# Side-chain replacements in a nanobody designed against a YbaK domain protein

A glycine just past the end of a helix, with no side chain to shield its backbone, is the most distinctive residue of this binding site. The helix, the glycine's loop and neighbouring strands make up the site on the target, a YbaK/aminoacyl-tRNA synthetase-associated domain-containing protein from Alcaligenaceae.

Target sequence: MEVHDQLRALLDEQGVTYKLLRHAAEGRSEAVAAIRGTAVGQGAKALVCRVKISSNKRANVLAVFPADRQADLDAIAQACGGKKASLASRELARELTGCEIGAIPPFTFNPDLELLVDSTLGQRYEEIVFNAGRLDASILMRADDYLRLVAPRTAPFSSERAAETASEPQAAAARS

Starting binder, a nanobody (VHH) of 112 residues: EVQLVESGGGLVQAGGSLRLSCVASGITVSSSILAWYRQPPGNERDWVATINGDRTEYADSVKGRFTVSRDNAKNTLYLQMNSLEPEDTATYYCWDLYNTIWGQGTLVTVSS

In silico complex, binder last:
Amino acid sequence: MEVHDQLRALLDEQGVTYKLLRHAAEGRSEAVAAIRGTAVGQGAKALVCRVKISSNKRANVLAVFPADRQADLDAIAQACGGKKASLASRELARELTGCEIGAIPPFTFNPDLELLVDSTLGQRYEEIVFNAGRLDASILMRADDYLRLVAPRTAPFSSERAAETASEPQAAAARS
Amino acid sequence: EVQLVESGGGLVQAGGSLRLSCVASGITVSSSILAWYRQPPGNERDWVATINGDRTEYADSVKGRFTVSRDNAKNTLYLQMNSLEPEDTATYYCWDLYNTIWGQGTLVTVSS
């Protein structure tokens, strides 16, 4: 079963109200927000990270944070009790999530991939939006419902991006 | 039954202007997320603009030249196209992001 279908089945089973948006395929946070007509900060951005816990132990983490912020890898490592965090390779991210980069929803269906949600998610907007396992489909749902449903570990690991001029070239490159 | 009917296309010279209309039925434009797409001859559909409440967004290739708007009383979406270029030649479609039905579109041909 495709991740998109798995996610919709989960939301339907749990009686969660959500809206399915269909649009031009796009995985970059600013570009897809424009195509959806939503604020960039409503986006729930998901990064697959690999955290070194000890010399022979690693953890895989799906770090979820508002799409208009940037993730601090050191803060992610600390939140997981680890020493160092790095972005997973494109190949590992696909293996762990079953999704292409940019299509990864803020959900994990893999016991080897632990969810970590930034403490600021859901604080500015009543609804969050994210690509739902496909680059051409997004789900819009209440932030409160998302947090209740996934009941995640939370930590303050994101920060505001520097005022202006910034594109997402660093973040997009780092995710591959 | 949702229907979106595009009109206002035609032949225009480069530098000219056109206003496209999309009359909606079965939905309310004021509470919908609506977009314009275009399909150049022999190519895929490309996103042009989206309107959601007071928010409007545009593809880089049309910013400053195109304006999306709506008239809630007429349940109609508009695309004002100024400073048209031959590269704007395409069939233009309106789209409701909640409903995935394409209409027949309206052809815009920009001659050099």

All structures and binding outcomes here are computed predictions, not measurements. Numbering is sequential along each chain and follows no antibody scheme. Each trial alters the running best, initially the starting binder, whose three binding loops are called CDR1, CDR2 and CDR3.

## Trial 1. p.Asn52His

The expectation is that p.Asn52His leaves binding about unchanged. In CDR2, binder Asn52 lies against target Gly37 and hydrogen-bonds to its backbone. Histidine keeps both interactions and adds a bond to the backbone of target Arg36. The extra bond brings no evident benefit, perhaps because polar groups must shed water to form it. The starting binder remains the running best.

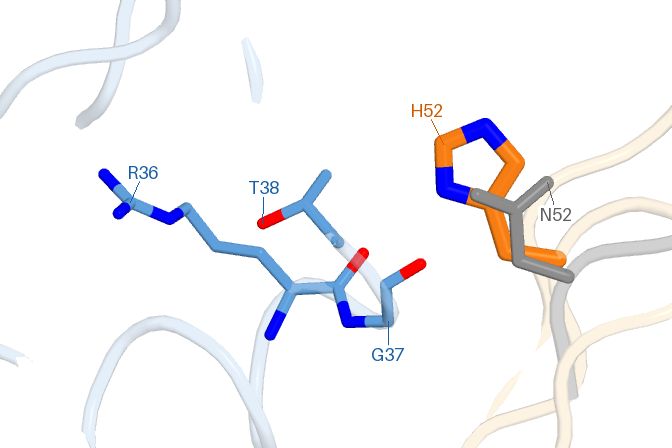
Binder p.Asn52His beside target Arg36, Gly37 and Thr38, with the old side chain gray, the new one orange and target residues blue. Here and below, any dashes link polar atoms that lie close in one sampled model; the description keeps to bonds found in a majority of the models.

## Trial 2. p.Thr56Ile

What p.Thr56Ile produces, in the prediction, is essentially unaltered binding. Neither threonine nor isoleucine at this CDR2 position makes lasting contact with the target, which probably explains why a more hydrophobic side chain matters so little. The replacement is not kept.

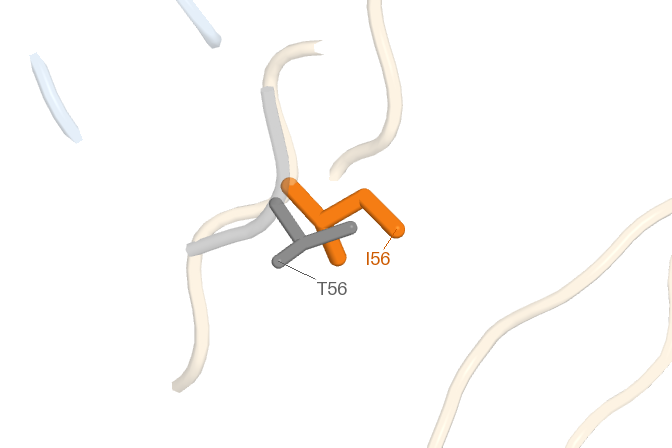
Binder p.Thr56Ile, with no target residue near enough to be drawn.

## Trial 3. p.Thr100Asn

For p.Thr100Asn, predicted affinity is greatly diminished versus the running best. Binder Thr100, in CDR3, rests against target Arg22, whereas the variant cannot be placed reliably on the target. Asparagine lacks threonine's branched shape and methyl group, which may suit the aliphatic stretch of an arginine. Thr100 stays.

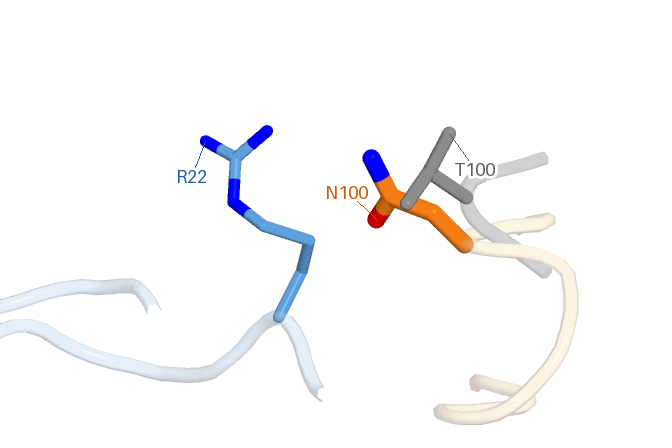
Binder p.Thr100Asn laid onto the earlier pose, beside target Arg22.

## Trial 4. p.Arg55Glu

Under p.Arg55Glu, interaction with the target is predicted to be strongly disfavoured. Binder Arg55, in CDR2, lies along the target loop of Gly37, Thr38 and Ala39. Glutamate shortens the side chain and reverses its charge, and no dependable complex emerges. These loop residues are uncharged, so lost surface contact may matter as much as charge. Arg55 is retained.

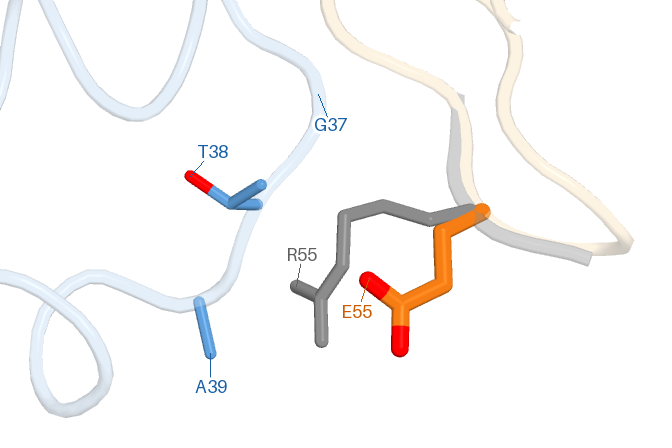
Binder p.Arg55Glu overlaid on the earlier pose, with target Gly37, Thr38 and Ala39.

## Trial 5. p.Tyr98His

Taken alone, p.Tyr98His is expected to make the nanobody bind far less tightly than the running best. Binder Tyr98, in CDR3, covers target strand residues Lys19 and Leu21. With histidine, the binding arrangement becomes uncertain. The smaller, more polar ring is plausibly a poorer partner for leucine and the methylene groups of lysine. The replacement is dropped.

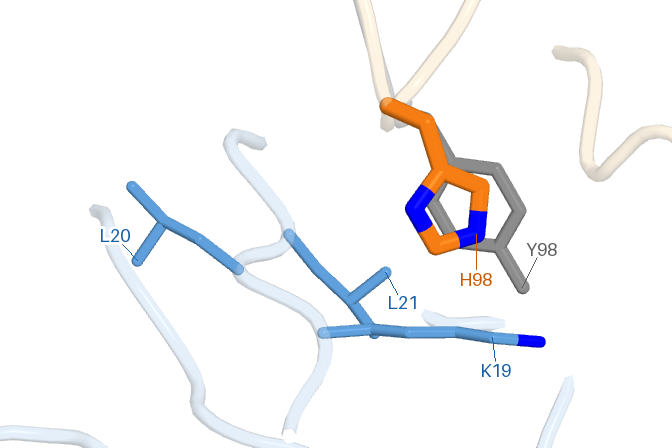
Binder p.Tyr98His superposed on the earlier pose, with target Lys19, Leu20 and Leu21.

## Trial 6. p.Arg55Gln

The binder with p.Arg55Gln is a much weaker predicted hit than the running best. Arginine's contacts with target Gly37, Thr38 and Ala39 give way to an unresolved interface. Because glutamine is neutral, the negative charge introduced in trial 4 is unlikely to be the whole explanation there. Both variants lose arginine's reach and its guanidinium group. Binder Arg55 stays.

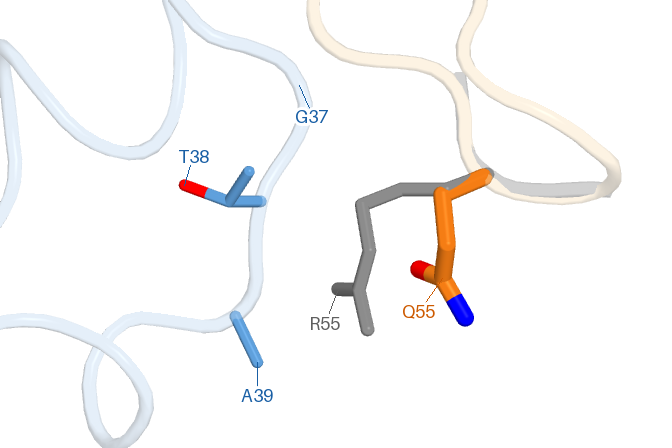
Binder p.Arg55Gln laid onto the earlier pose, near target Gly37, Thr38 and Ala39.

## Trial 7. p.Glu57Leu

The prediction is that p.Glu57Leu weakens binding severely. Binder Glu57, in CDR2, touches Ala34 on the target helix, and the leucine variant has no trustworthy placement. Leucine would ordinarily suit an alanine neighbour, so this contact does not explain the loss. The running best is unchanged.

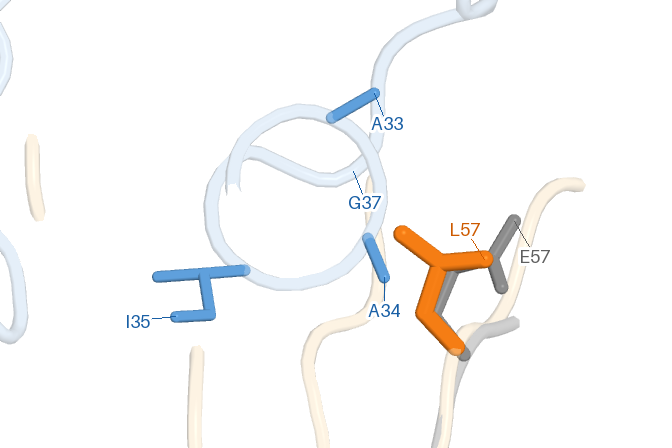
Binder p.Glu57Leu overlaid on the earlier pose, with target Ala33, Ala34, Ile35 and Gly37.

## Trial 8. p.Asn52Arg

What p.Asn52Arg produces is far weaker computed binding. Binder Asn52 hydrogen-bonds to the backbone of target Gly37, while no contacts can be assigned securely to arginine. Since histidine is tolerated, asparagine itself is dispensable. Arginine may be too long, or its charge unwelcome, so close to the target backbone. It is not carried forward.

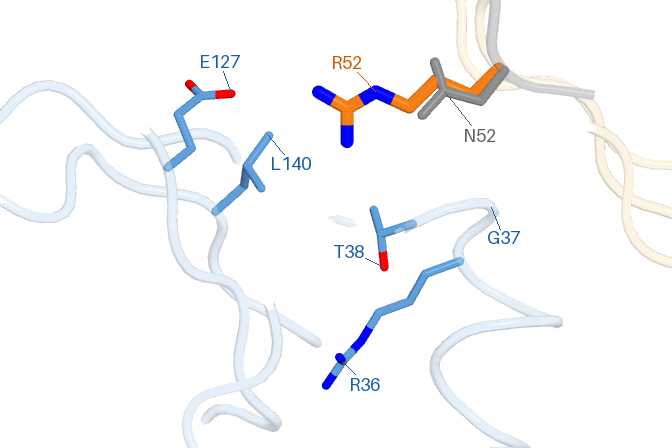
Binder p.Asn52Arg superposed on the earlier pose, with target Arg36, Gly37, Thr38, Glu127 and Leu140.

## Trial 9. p.Leu97Asn

With p.Leu97Asn, modelled affinity falls far below that of the running best. Binder Leu97, in CDR3, forms a backbone-to-backbone hydrogen bond with target Arg22 and leans against target Arg36. The variant settles into no clear binding mode. Asparagine could in principle make the same backbone bond, so the loss probably reflects the missing hydrophobic side chain. Leucine is kept.

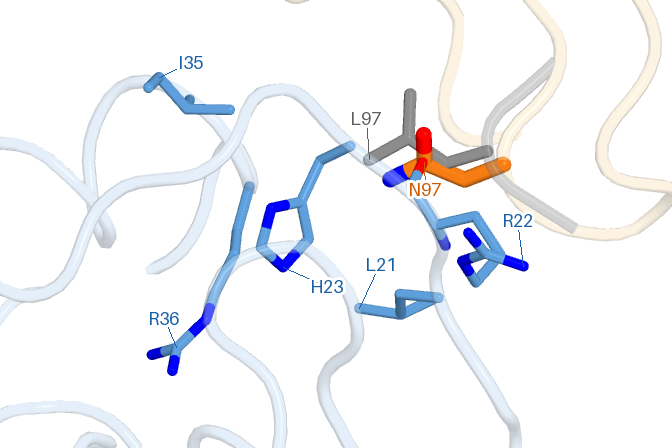
Binder p.Leu97Asn laid onto the earlier pose, near target Leu21, Arg22, Ile35 and Arg36.

## Trial 10. p.Leu97Glu

Under p.Leu97Glu, the modelled interaction is heavily disfavoured. Glutamate might seem a natural partner for target Arg22 and Arg36, which binder Leu97 contacts, yet no credible complex forms. Together with trial 9, this suggests that the position needs nonpolar contact, and that nearby arginines do not guarantee a useful salt bridge. Leucine again stays.

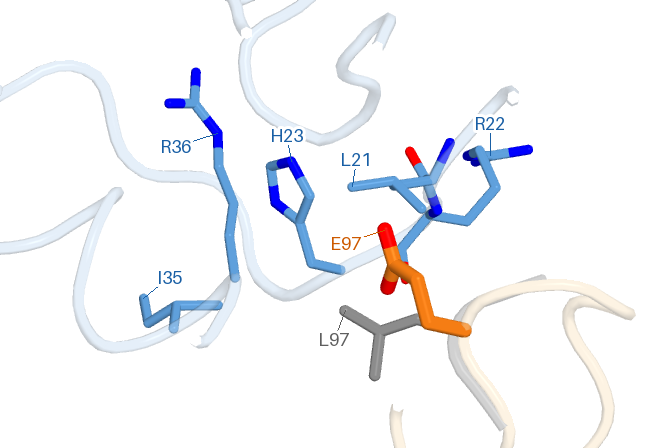
Binder p.Leu97Glu overlaid on the earlier pose, near target Leu21, Arg22, Ile35 and Arg36.

## Trial 11. p.Ile33Trp and p.Thr56Ile

Taken together, p.Ile33Trp and p.Thr56Ile are predicted to give tighter binding than the running best. In CDR1, binder Ile33 contacts target Leu21. Tryptophan keeps that contact, reaches target Leu140 and hydrogen-bonds to the backbone of target Arg36. Its indole ring suits such a spot, offering both a broad nonpolar face and a hydrogen-bond donor.

Binder position 56 still has no persistent target contact, and its replacement alone is neutral in trial 2. Tryptophan is therefore the likelier source of the gain, although it is never tested alone. Both replacements enter the running best.

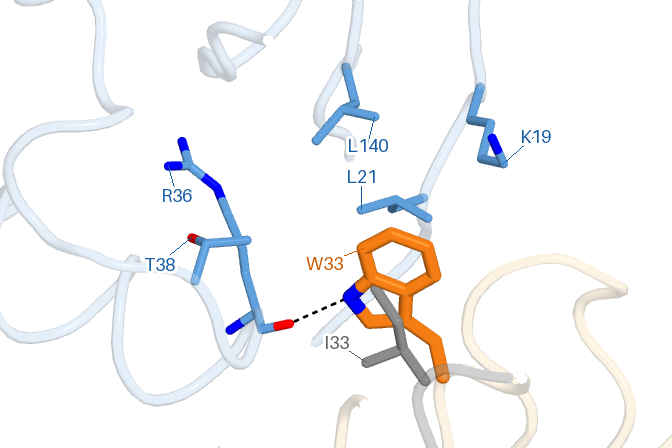
Binder p.Ile33Trp among target Lys19, Leu21, Arg36, Thr38 and Leu140.

## Trial 12. p.Arg55Lys

The binder with p.Arg55Lys is computed to be a far weaker hit than the running best. Lysine preserves the positive charge, but where arginine follows target Gly37, Thr38 and Ala39, the variant finds no reliable fit. Charge alone thus seems insufficient. The glutamate, glutamine and lysine results all fit a need for arginine's length and flat guanidinium group along this loop. Binder Arg55 is retained.

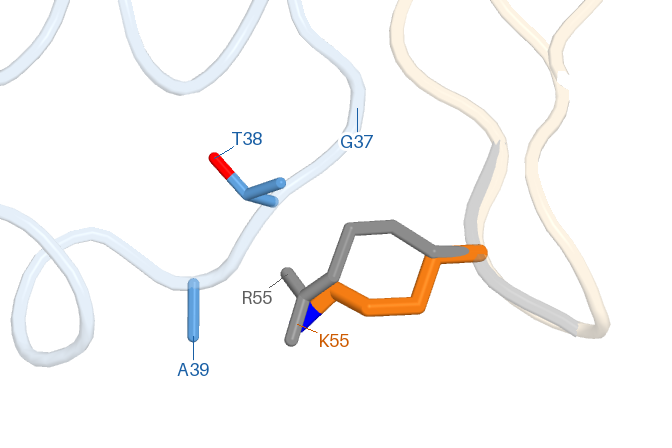
Binder p.Arg55Lys superposed on the earlier pose, with target Gly37, Thr38 and Ala39.

## Trial 13. p.Asn52His

The expectation for p.Asn52His, applied to the present running best, is that it strengthens binding. Binder Asn52 contacts target Gly37 and bonds to its backbone, whereas histidine loses the bond and only grazes that residue. Nearby, binder Thr50 gains contact with target Ile35.

These contacts do not clearly explain the gain, though the interface may settle differently. The same replacement is neutral in trial 1, so its effect appears to depend on the changes made in trial 11. His52 joins the running best.

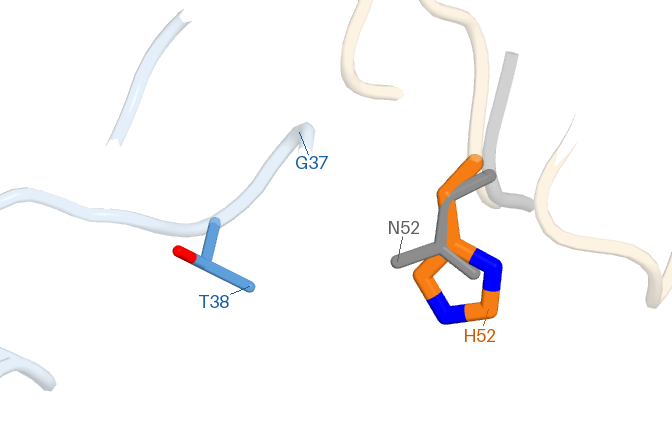
Binder p.Asn52His beside target Gly37 and Thr38.

## Trial 14. p.Leu97Phe and p.Tyr98Ser

What p.Leu97Phe and p.Tyr98Ser jointly produce is much weaker predicted binding. In the running best, binder Leu97 engages target Arg22 and Arg36, and binder Tyr98 covers target Lys19 and Leu21. The double variant cannot be positioned with confidence. Phenylalanine may crowd its neighbours, or serine may leave the strand uncovered, but the two effects cannot be separated. Neither replacement is kept.

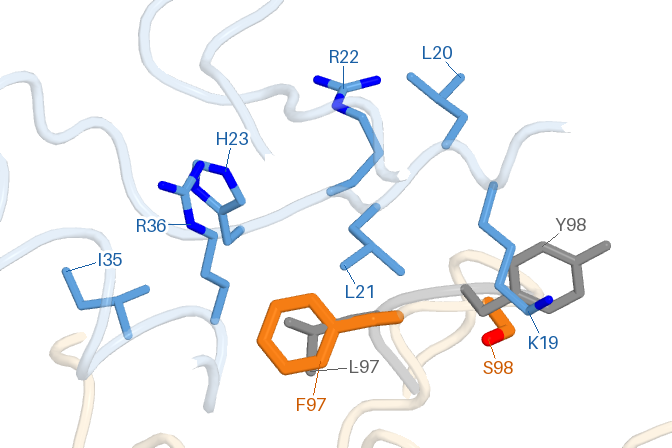
Binder p.Leu97Phe and p.Tyr98Ser laid onto the earlier pose, near target Lys19, Leu21, Arg22 and Arg36.

## Trial 15. p.Thr50Lys

For p.Thr50Lys, computed affinity is sharply diminished versus the running best. Binder Thr50, in CDR2, sits against target Ile35 and hydrogen-bonds to its backbone, while the lysine variant lacks a well-defined interface. A short hydroxyl-bearing side chain probably fits this helix end, where a long, charged one would be hard to accommodate. Threonine stays.

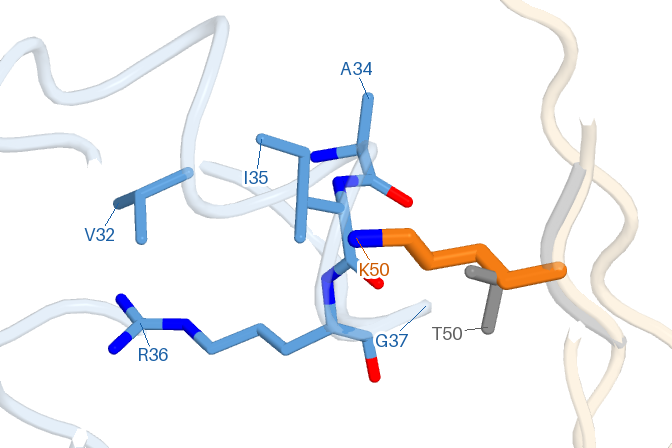
Binder p.Thr50Lys overlaid on the earlier pose, near target Ala34, Ile35, Arg36 and Gly37.

## Trial 16. p.Trp95Tyr

Under p.Trp95Tyr, interaction with the target is predicted to be favoured. At this CDR3 position, both residues lie against target Arg22 and hydrogen-bond to its backbone, so the contacts do not account for the difference. The smaller ring and its hydroxyl may make the same interactions with better geometry. Tyr95 is carried forward.

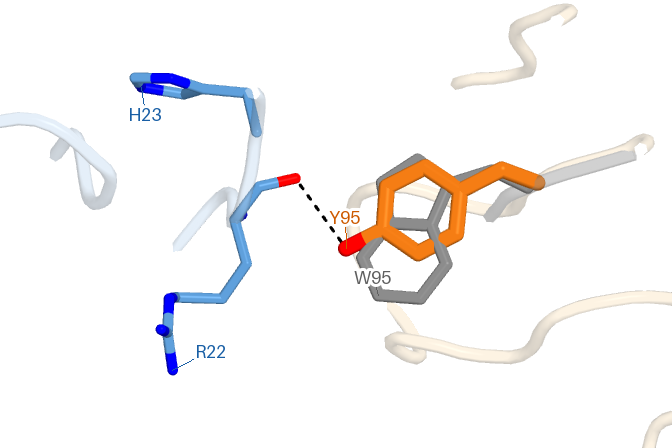
Binder p.Trp95Tyr beside target Arg22 and His23.

## The final design

The overall best combines p.Ile33Trp, p.Asn52His, p.Thr56Ile and p.Trp95Tyr. It is predicted to bind far better than the starting binder, and its interface is modelled with confidence.

Final sequence: EVQLVESGGGLVQAGGSLRLSCVASGITVSSSWLAWYRQPPGNERDWVATIHGDRIEYADSVKGRFTVSRDNAKNTLYLQMNSLEPEDTATYYCYDLYNTIWGQGTLVTVSS

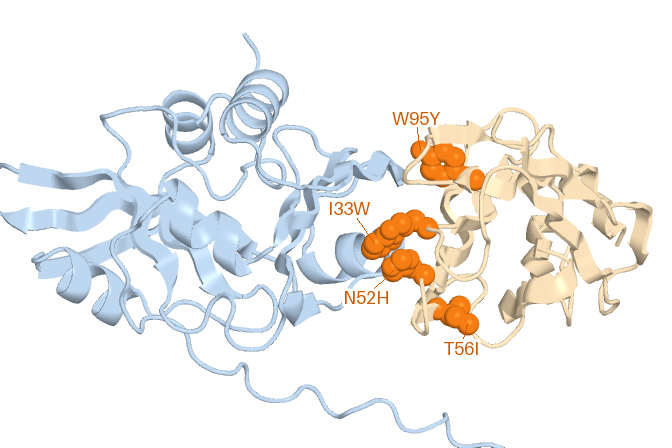
The whole final complex, with the target pale blue, the binder pale orange and the side chains that differ from the start as orange spheres.

## What this target wants from a binder

Along the target strands, the predictions favour aromatic and nonpolar contact supported by hydrogen bonds to the backbone. Binder Tyr95 and Leu97 bond to target Arg22, binder Thr100 rests against it, and binder Tyr98 covers target Lys19 and Leu21. A large aromatic appears to suit binder position 33. In the final complex, this tryptophan touches target Leu21, Arg36, Thr38 and Leu140, although its earlier hydrogen bond is no longer seen.

At the helix and loop, the predictions favour a binder with a small threonine at 50, histidine at 52 in the final background, arginine at 55 and glutamate at 57. Position 56 accepts threonine or isoleucine. In the binder framework, Tyr37 bonds to the backbone of target Ala24, and Trp47 contacts target Ala34 and Ile35, but neither position is varied.

The binder changes predicted to be most damaging are long, positively charged side chains at 50 or 52, asparagine or glutamate at 97, leucine at 57, any tested substitute for Arg55, and phenylalanine at 97 paired with serine at 98. Even seemingly mild replacements, such as lysine at 55, histidine at 98 and asparagine at 100, carry large predicted losses and are best avoided.